Client: The target is a hemerythrin family protein from Geobacteraceae: MVVWKDEYLIGVEQVDRQHRELFDRFHRLMDALTGGTARHELQETIVFLESYAEEHFCEEETLLRECHYPDADSHRTAHETFRQQLCGFRESLAEQGATNLLVIETVRALFQWLVDHVCGMDRAFVSYLQQRVK
The starting minibinder is: MEFDVDGMSDDDFEELLEIVRELKKADRKDKLKLVDKLFKLLEKLIDENDLVGIQKVIAVLRKVMFDVLDELAE

Modelled complex:
Amino acid sequence: MVVWKDEYLIGVEQVDRQHRELFDRFHRLMDALTGGTARHELQETIVFLESYAEEHFCEEETLLRECHYPDADSHRTAHETFRQQLCGFRESLAEQGATNLLVIETVRALFQWLVDHVCGMDRAFVSYLQQRVK
Amino acid sequence: MEFDVDGMSDDDFEELLEIVRELKKADRKDKLKLVDKLFKLLEKLIDENDLVGIQKVIAVLRKVMFDVLDELAE
């Protein structure tokens, strides 16, 4: 049985903060689309997503490993897939600049990531921890 | 009868109205499929430089995201 520790609370709170920042950035990019300035915001958004991925994936994978979470491999696979998407977006930005197509692909990837990973996989992990600590 | 969604009528706007009607009936799985349609419509509207259409699709996408996230939080 995994013993609940205060370190787990701190790690979960930081993950929640990272998710909130991601959510706010998604809405900022959506606002920029409606205002016609999304191409200007795209580089900052990709830089933000890369920083988020490095911090979030490292912290989450450590928690998953320490808790012996059965679906840790699925999380790592999702993390690697998202890293590859971001790498592609950065390469496209460097080669072609901030195009409307790249803006749409970035918004779509972020939407999908928020739904599938943040609210799907990460909430499943939190539920697993809560069942173990009762 | 007429929709109260600003009264504008063209093929792109009719497509959006159909998606909105389907969203009102959709469960979460079907909402996500409709999201794919919304992103395809958004790409088309950007290619057409239809700023009003872009605003309308973005508003729908934002609402769908909140609806899906609320369902998952239950």

Consultant: All the structures and changes in binding discussed here are computed, not measured.

Client: What does L32Y/A73W do to the binder?

Consultant: Binder L32, in helix 2, only grazes target V115, and A73, in helix 3, has no lasting contact. Predicted affinity is about the same, so the starting design remains the template, the best design so far. Y32 rests on V115 and hydrogen-bonds to target D116, while W73 brushes D16, for no net gain.

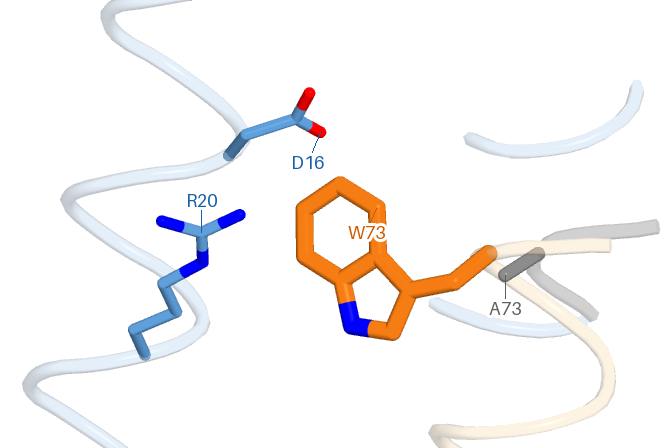
A73W near target D16 and R20, with the old binder laid onto the new pose; the old side chain is gray, the new one orange and target residues blue. Here and below, any dashes link polar atoms that lie close in one sampled model; the description keeps to bonds found in a majority of the models.

Client: And E43D?

Consultant: E43, in helix 2, lightly touches target L101 and I104. The variant is predicted to bind far more weakly and is dropped. It has no reliable pose. Aspartate keeps the charge but is shorter, so reach may matter, though such light contacts hardly explain the loss.

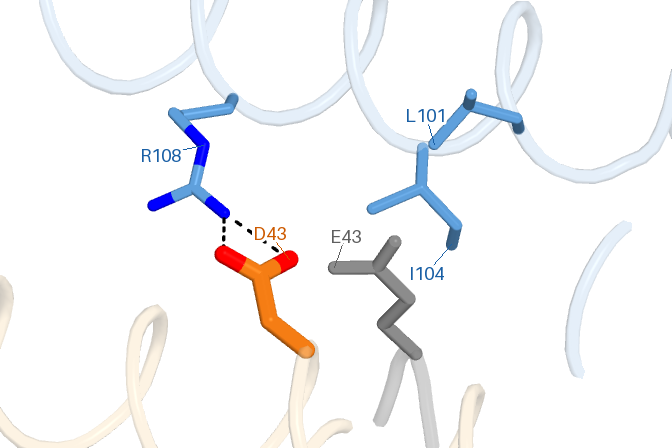
E43D with target L101, I104 and R108.

Client: What about Q55R/M65Y, both in helix 3?

Consultant: Q55 lies against target T34 and hydrogen-bonds to its backbone; M65 nestles against target F23, F26 and F111. The pair is predicted to weaken binding, and the template stays. The binder's placement becomes uncertain. A rigid tyrosine may fit those rings less well than flexible methionine, but either edit could be responsible.

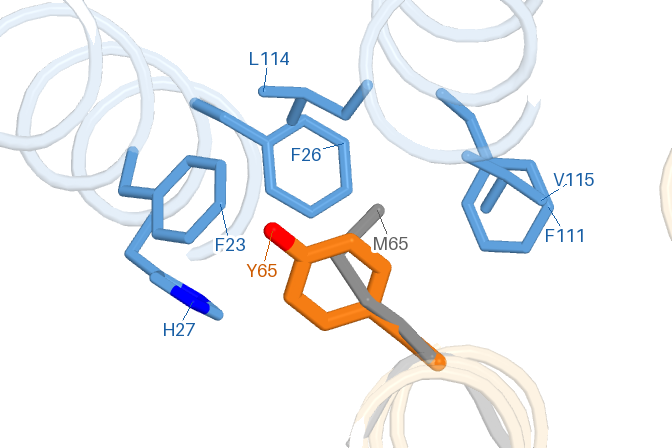
M65Y among target F23, F26, H27, F111, L114 and V115.

Client: How does F39H fare?

Consultant: F39, in helix 2, covers target V107, R108 and F111. The modelled interaction gets much weaker, so F39 stays. No dependable pose emerges. Histidine is smaller and more polar, and probably covers this largely hydrophobic patch poorly.

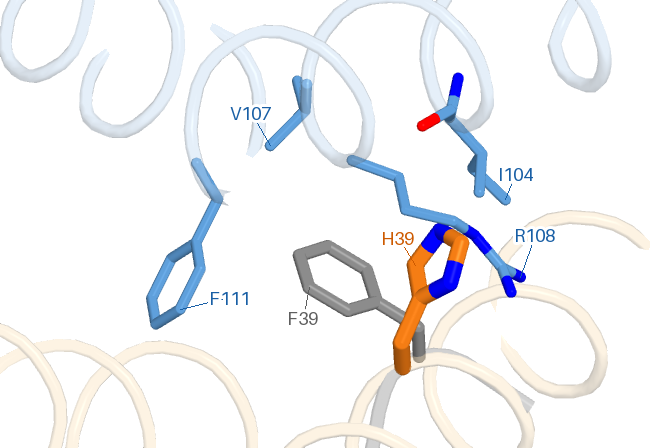
F39H by target I104, V107, R108 and F111, with the variant laid onto the earlier pose.

Client: And L61R?

Consultant: L61, in helix 3, leans on target M30. Predicted affinity decreases sharply, and the edit is discarded. The pose is again uncertain; a long, charged side chain is probably hard to accommodate beside nonpolar M30.

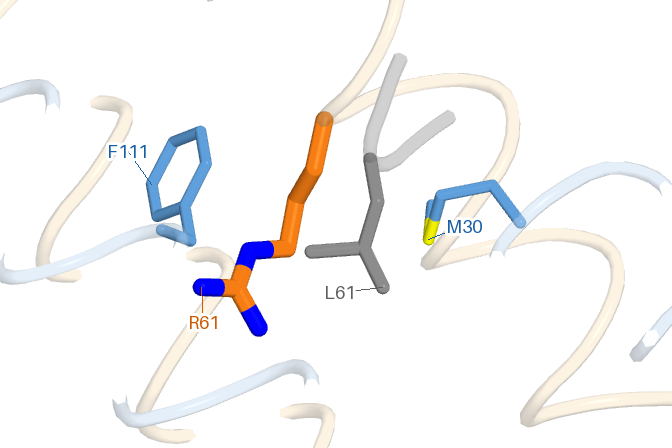
L61R with target M30 and F111.

Client: What happens with L72F?

Consultant: L72, late in helix 3, touches target C119. Predicted binding is essentially unchanged, as is the template. F72 extends to target G120 and R123, and binder M65 gains V115, but binder F66 loses H27. The ring seems to fit without helping overall.

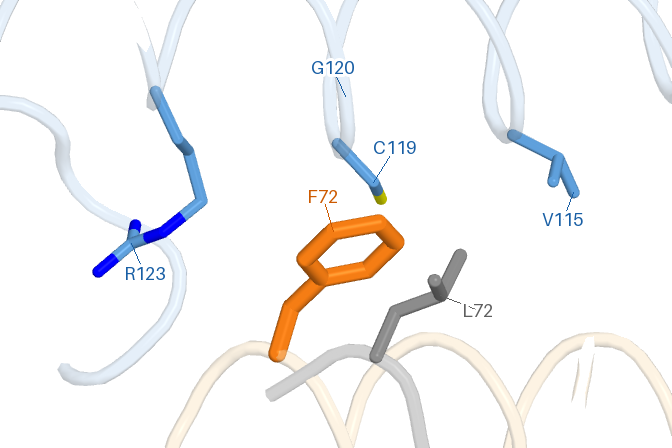
L72F with target V115, C119, G120 and R123.

Client: And E74Q?

Consultant: E74, the binder's terminal loop residue, has no stable contact with the target. This variant is predicted to bind more tightly and becomes the template. Q74 makes no stable contact either, while binder F66 trades target H27 for K5. Removing a negative charge may help, but the contacts don't explain the gain.

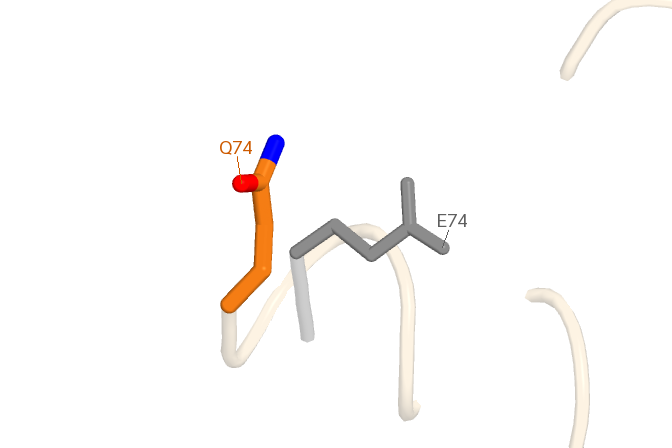
E74Q, with no target residue close enough to draw.

Client: What does R62G do?

Consultant: R62, in helix 3, touches target V2, H27 and M30, hydrogen-bonds to H27 and forms a salt bridge with D31. The modelled interaction gets stronger, so R62G joins the template. G62 merely brushes M30, and the binder shifts. Its L32 gains target F111, F39 trades F111 for I104, and E43 pairs with R108, while I54 leaves L33 and Q55 loosens from T34. Removing the long side chain may let the helices settle into a better arrangement.

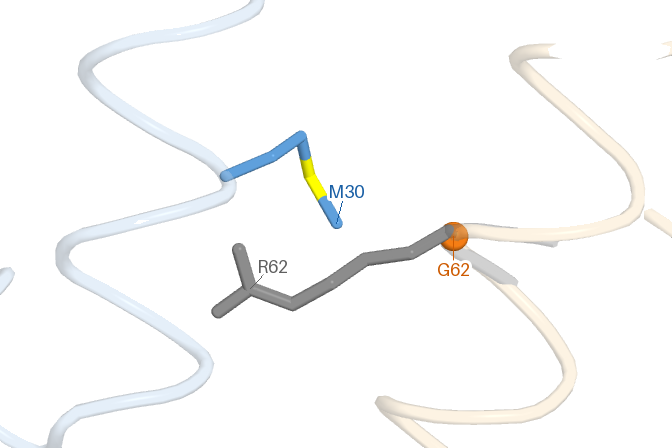
R62G beside target M30, with the old binder laid onto the new pose.

Client: How about I58Y?

Consultant: I58, in helix 3, sits against target L33. The variant is inferior by the score and is set aside. Y58 reaches both M30 and L33, but binder L32 loses target V115. The larger ring may disturb the fit farther along the interface.

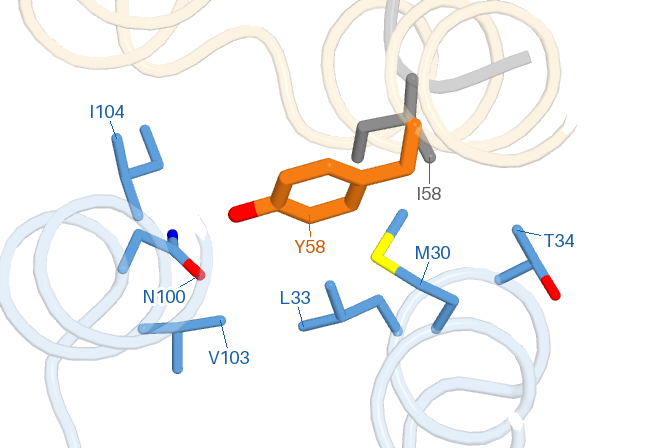
I58Y amid target M30, L33, T34, N100, V103 and I104.

Client: And L51E/A73Q?

Consultant: Neither L51 nor A73 keeps a contact with the target. Predicted affinity increases, and both edits enter the template. Q73 now lies against target F23, while E51 has no regular partner. Glutamine's reach may help, as may replacing a hydrophobic leucine with a polar residue, but the effects cannot be separated.

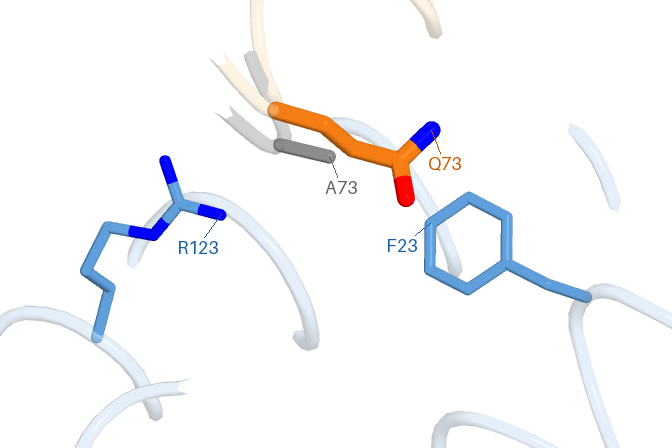
A73Q with target F23 and R123.

Client: What about L61A?

Consultant: In the current template, L61 no longer holds a target contact. The modelled interaction hardly changes, so leucine stays. A61 also has no partner. Shrinking this side chain seems harmless here, whereas arginine's bulk and charge were poorly tolerated in the starting design.

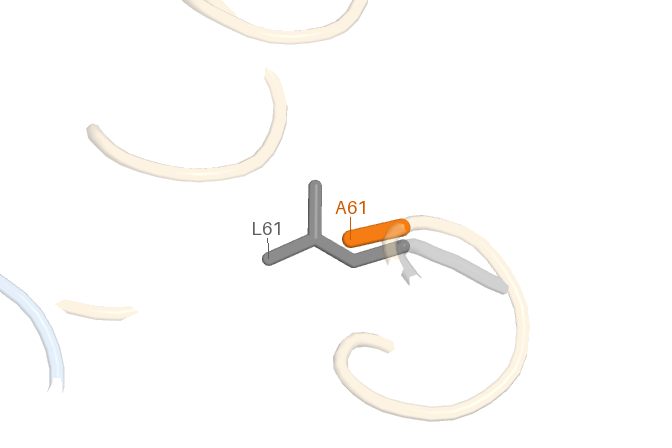
L61A, with no target residue near enough to show.

Client: And K40D?

Consultant: K40, in helix 2, has no persistent target contact. The variant is level by the score and is not kept. D40 forms a salt bridge with target R108, which may add little because binder D36 and E43 already pair with that arginine.

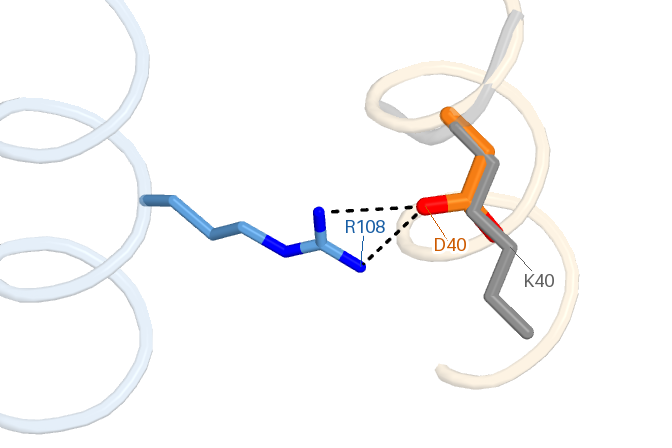
K40D with target R108.

Client: How does F66M compare?

Consultant: F66, in helix 3, now lies across target F26, H27 and M30. The edit is predicted to weaken binding, so phenylalanine stays. M66 keeps F26 and H27 but misses M30, suggesting that a broad ring covers this patch better.

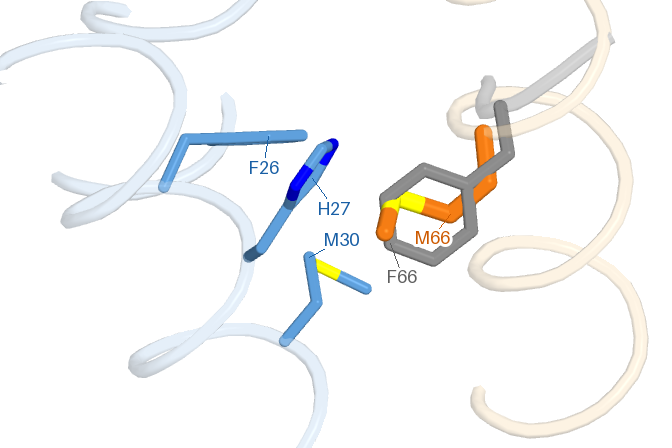
F66M with target F26, H27 and M30.

Client: And D36H?

Consultant: D36, in helix 2, makes a salt bridge with target R108. Predicted affinity holds about steady, and the template stands. H36 gives up the bridge and only skims target Q112. The bridge seems dispensable, perhaps because binder E43 also serves R108.

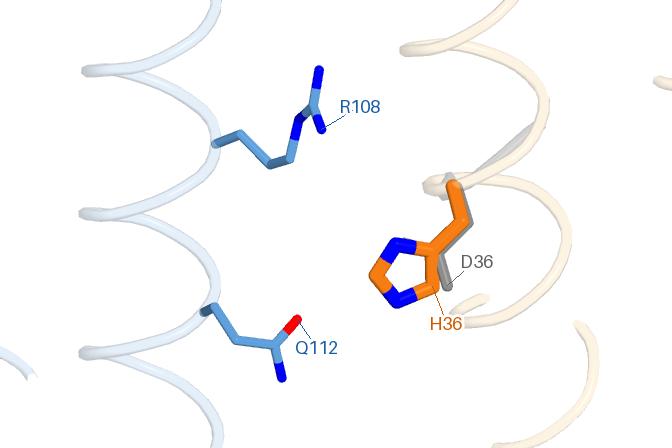
D36H with target R108 and Q112.

Client: What comes of Q55M/L72R?

Consultant: Q55 now only grazes target L33 and T34. L72 rests on target V115 and C119, and its backbone hydrogen-bonds to R123. The variant is predicted to bind much more weakly and is dropped. M55 touches T34, while R72 touches C119 and hydrogen-bonds to its backbone. The pose moves: binder F39, I58 and M65 gain contacts, but L32 loses F111, M65 loses M30, and the bridge from E43 to R108 breaks. Arginine may suit a nonpolar site near target R123 poorly, though neither edit is isolated.

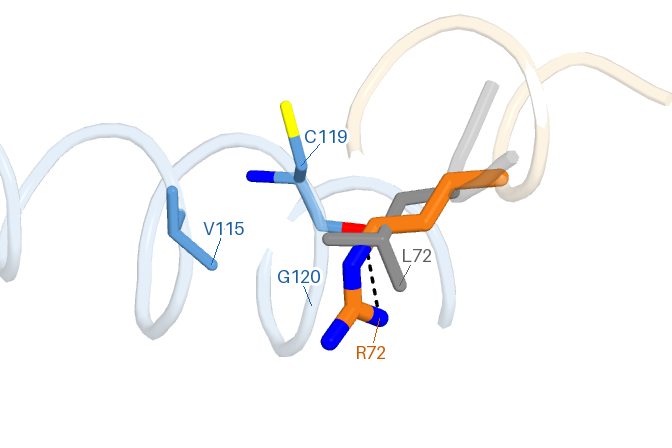
L72R by target V115, C119 and G120, with the old binder laid onto the new pose.

Client: And F39N?

Consultant: In this template, F39 spans target I104, V107 and R108. The variant is far inferior by the score and is discarded. N39 retains only R108, and binder D36 loses its salt bridge. As with histidine, a smaller polar residue apparently cannot replace the hydrophobic ring.

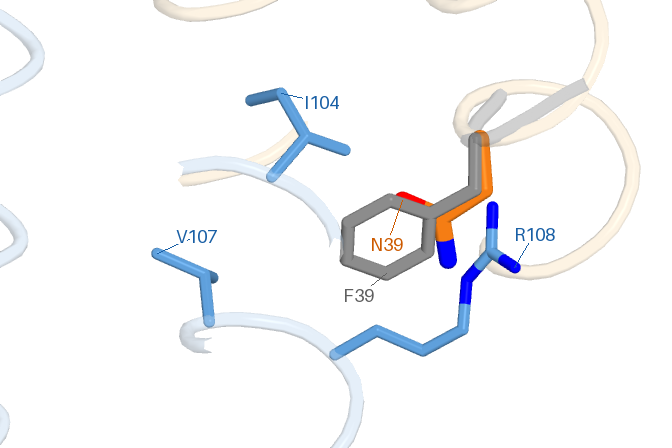
F39N with target I104, V107 and R108.

Client: What about I58F?

Consultant: I58 still contacts target L33. The modelled interaction gets weaker, so isoleucine stays. F58 adds target V103 and I104, and binder E51 hydrogen-bonds to N100, but D36 parts from R108. Both rings tried here gain contacts locally and lose one elsewhere, which points to bulk rather than tyrosine's hydroxyl.

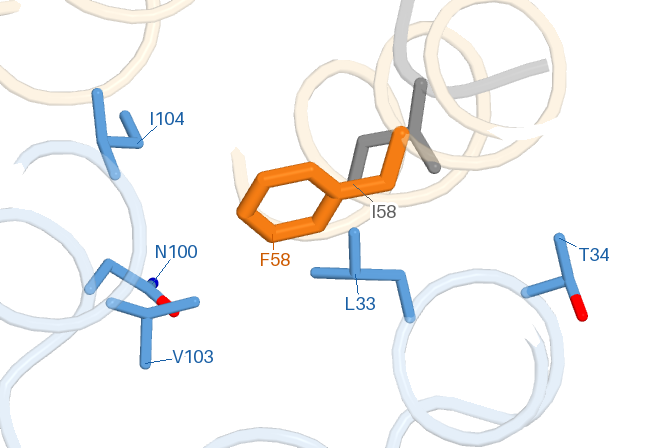
I58F amid target L33, T34, N100, V103 and I104.

Client: And D36H/K40D together?

Consultant: In the template, D36 pairs with target R108, and K40 has no regular partner. Predicted binding is much the same, and neither edit is kept. H36 hydrogen-bonds to R108 while D40 supplies a salt bridge, so the acid appears able to move by a helical turn at little cost.

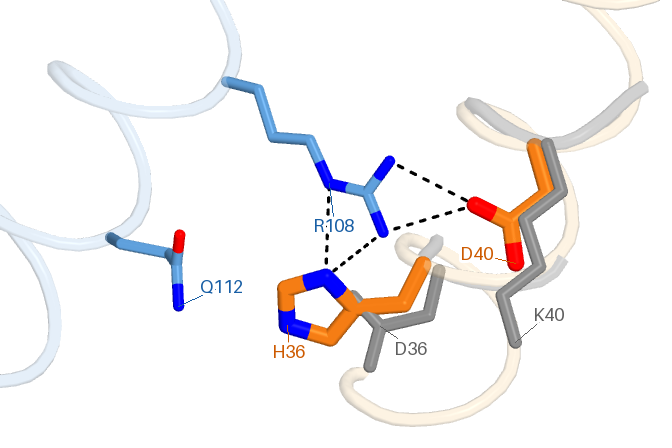
D36H/K40D with target R108 and Q112.

Client: Which design is best overall?

Consultant: The one carrying L51E/R62G/A73Q/E74Q, which has a confidently modelled interface and is predicted to bind far more tightly than the start: MEFDVDGMSDDDFEELLEIVRELKKADRKDKLKLVDKLFKLLEKLIDENDEVGIQKVIAVLGKVMFDVLDELQQ

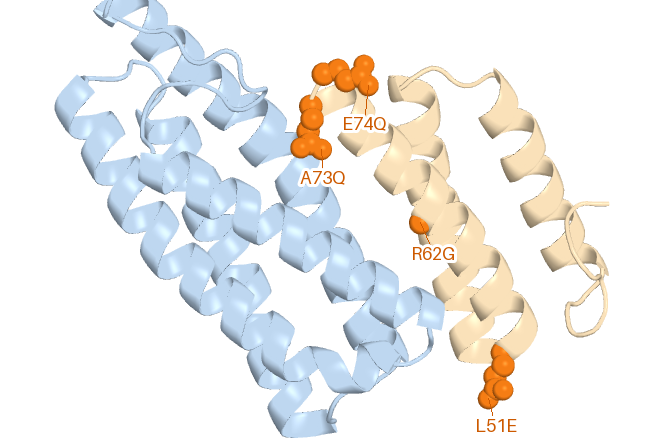
The final complex, with the target pale blue, the binder pale orange and side chains that differ from the start as orange spheres.

Client: So what does this target want from a binder?

Consultant: The predictions favor hydrophobic side chains on two binder helices, laid against the target's helical face. In helix 2, position 39 needs a large nonpolar ring over target I104, V107 and R108. Binder L32 and V35 cover F111, and L42 and I46 cover I104. Glutamate at 43, which pairs with R108, is strongly preferred to aspartate, while charges at 36 and 40 are flexible.

In helix 3, the predictions favor isoleucine at 58 against target L33, and phenylalanine at 66 across F26, H27 and M30. Binder M65, V68 and L69 meet the aromatic cluster around target F111, and leucine or phenylalanine at 72 meets C119. Glycine is preferred to arginine at 62, and glutamine to glutamate at 74; E51 and Q73 are supported only as a pair.

The edits to avoid are smaller polar residues at 39, a shorter acid at 43, aromatic rings at 58, arginine at 61 and methionine at 66, along with Q55R/M65Y and Q55M/L72R. Added contacts alone do not ensure tighter predicted binding; the fit of both helices seems to matter more.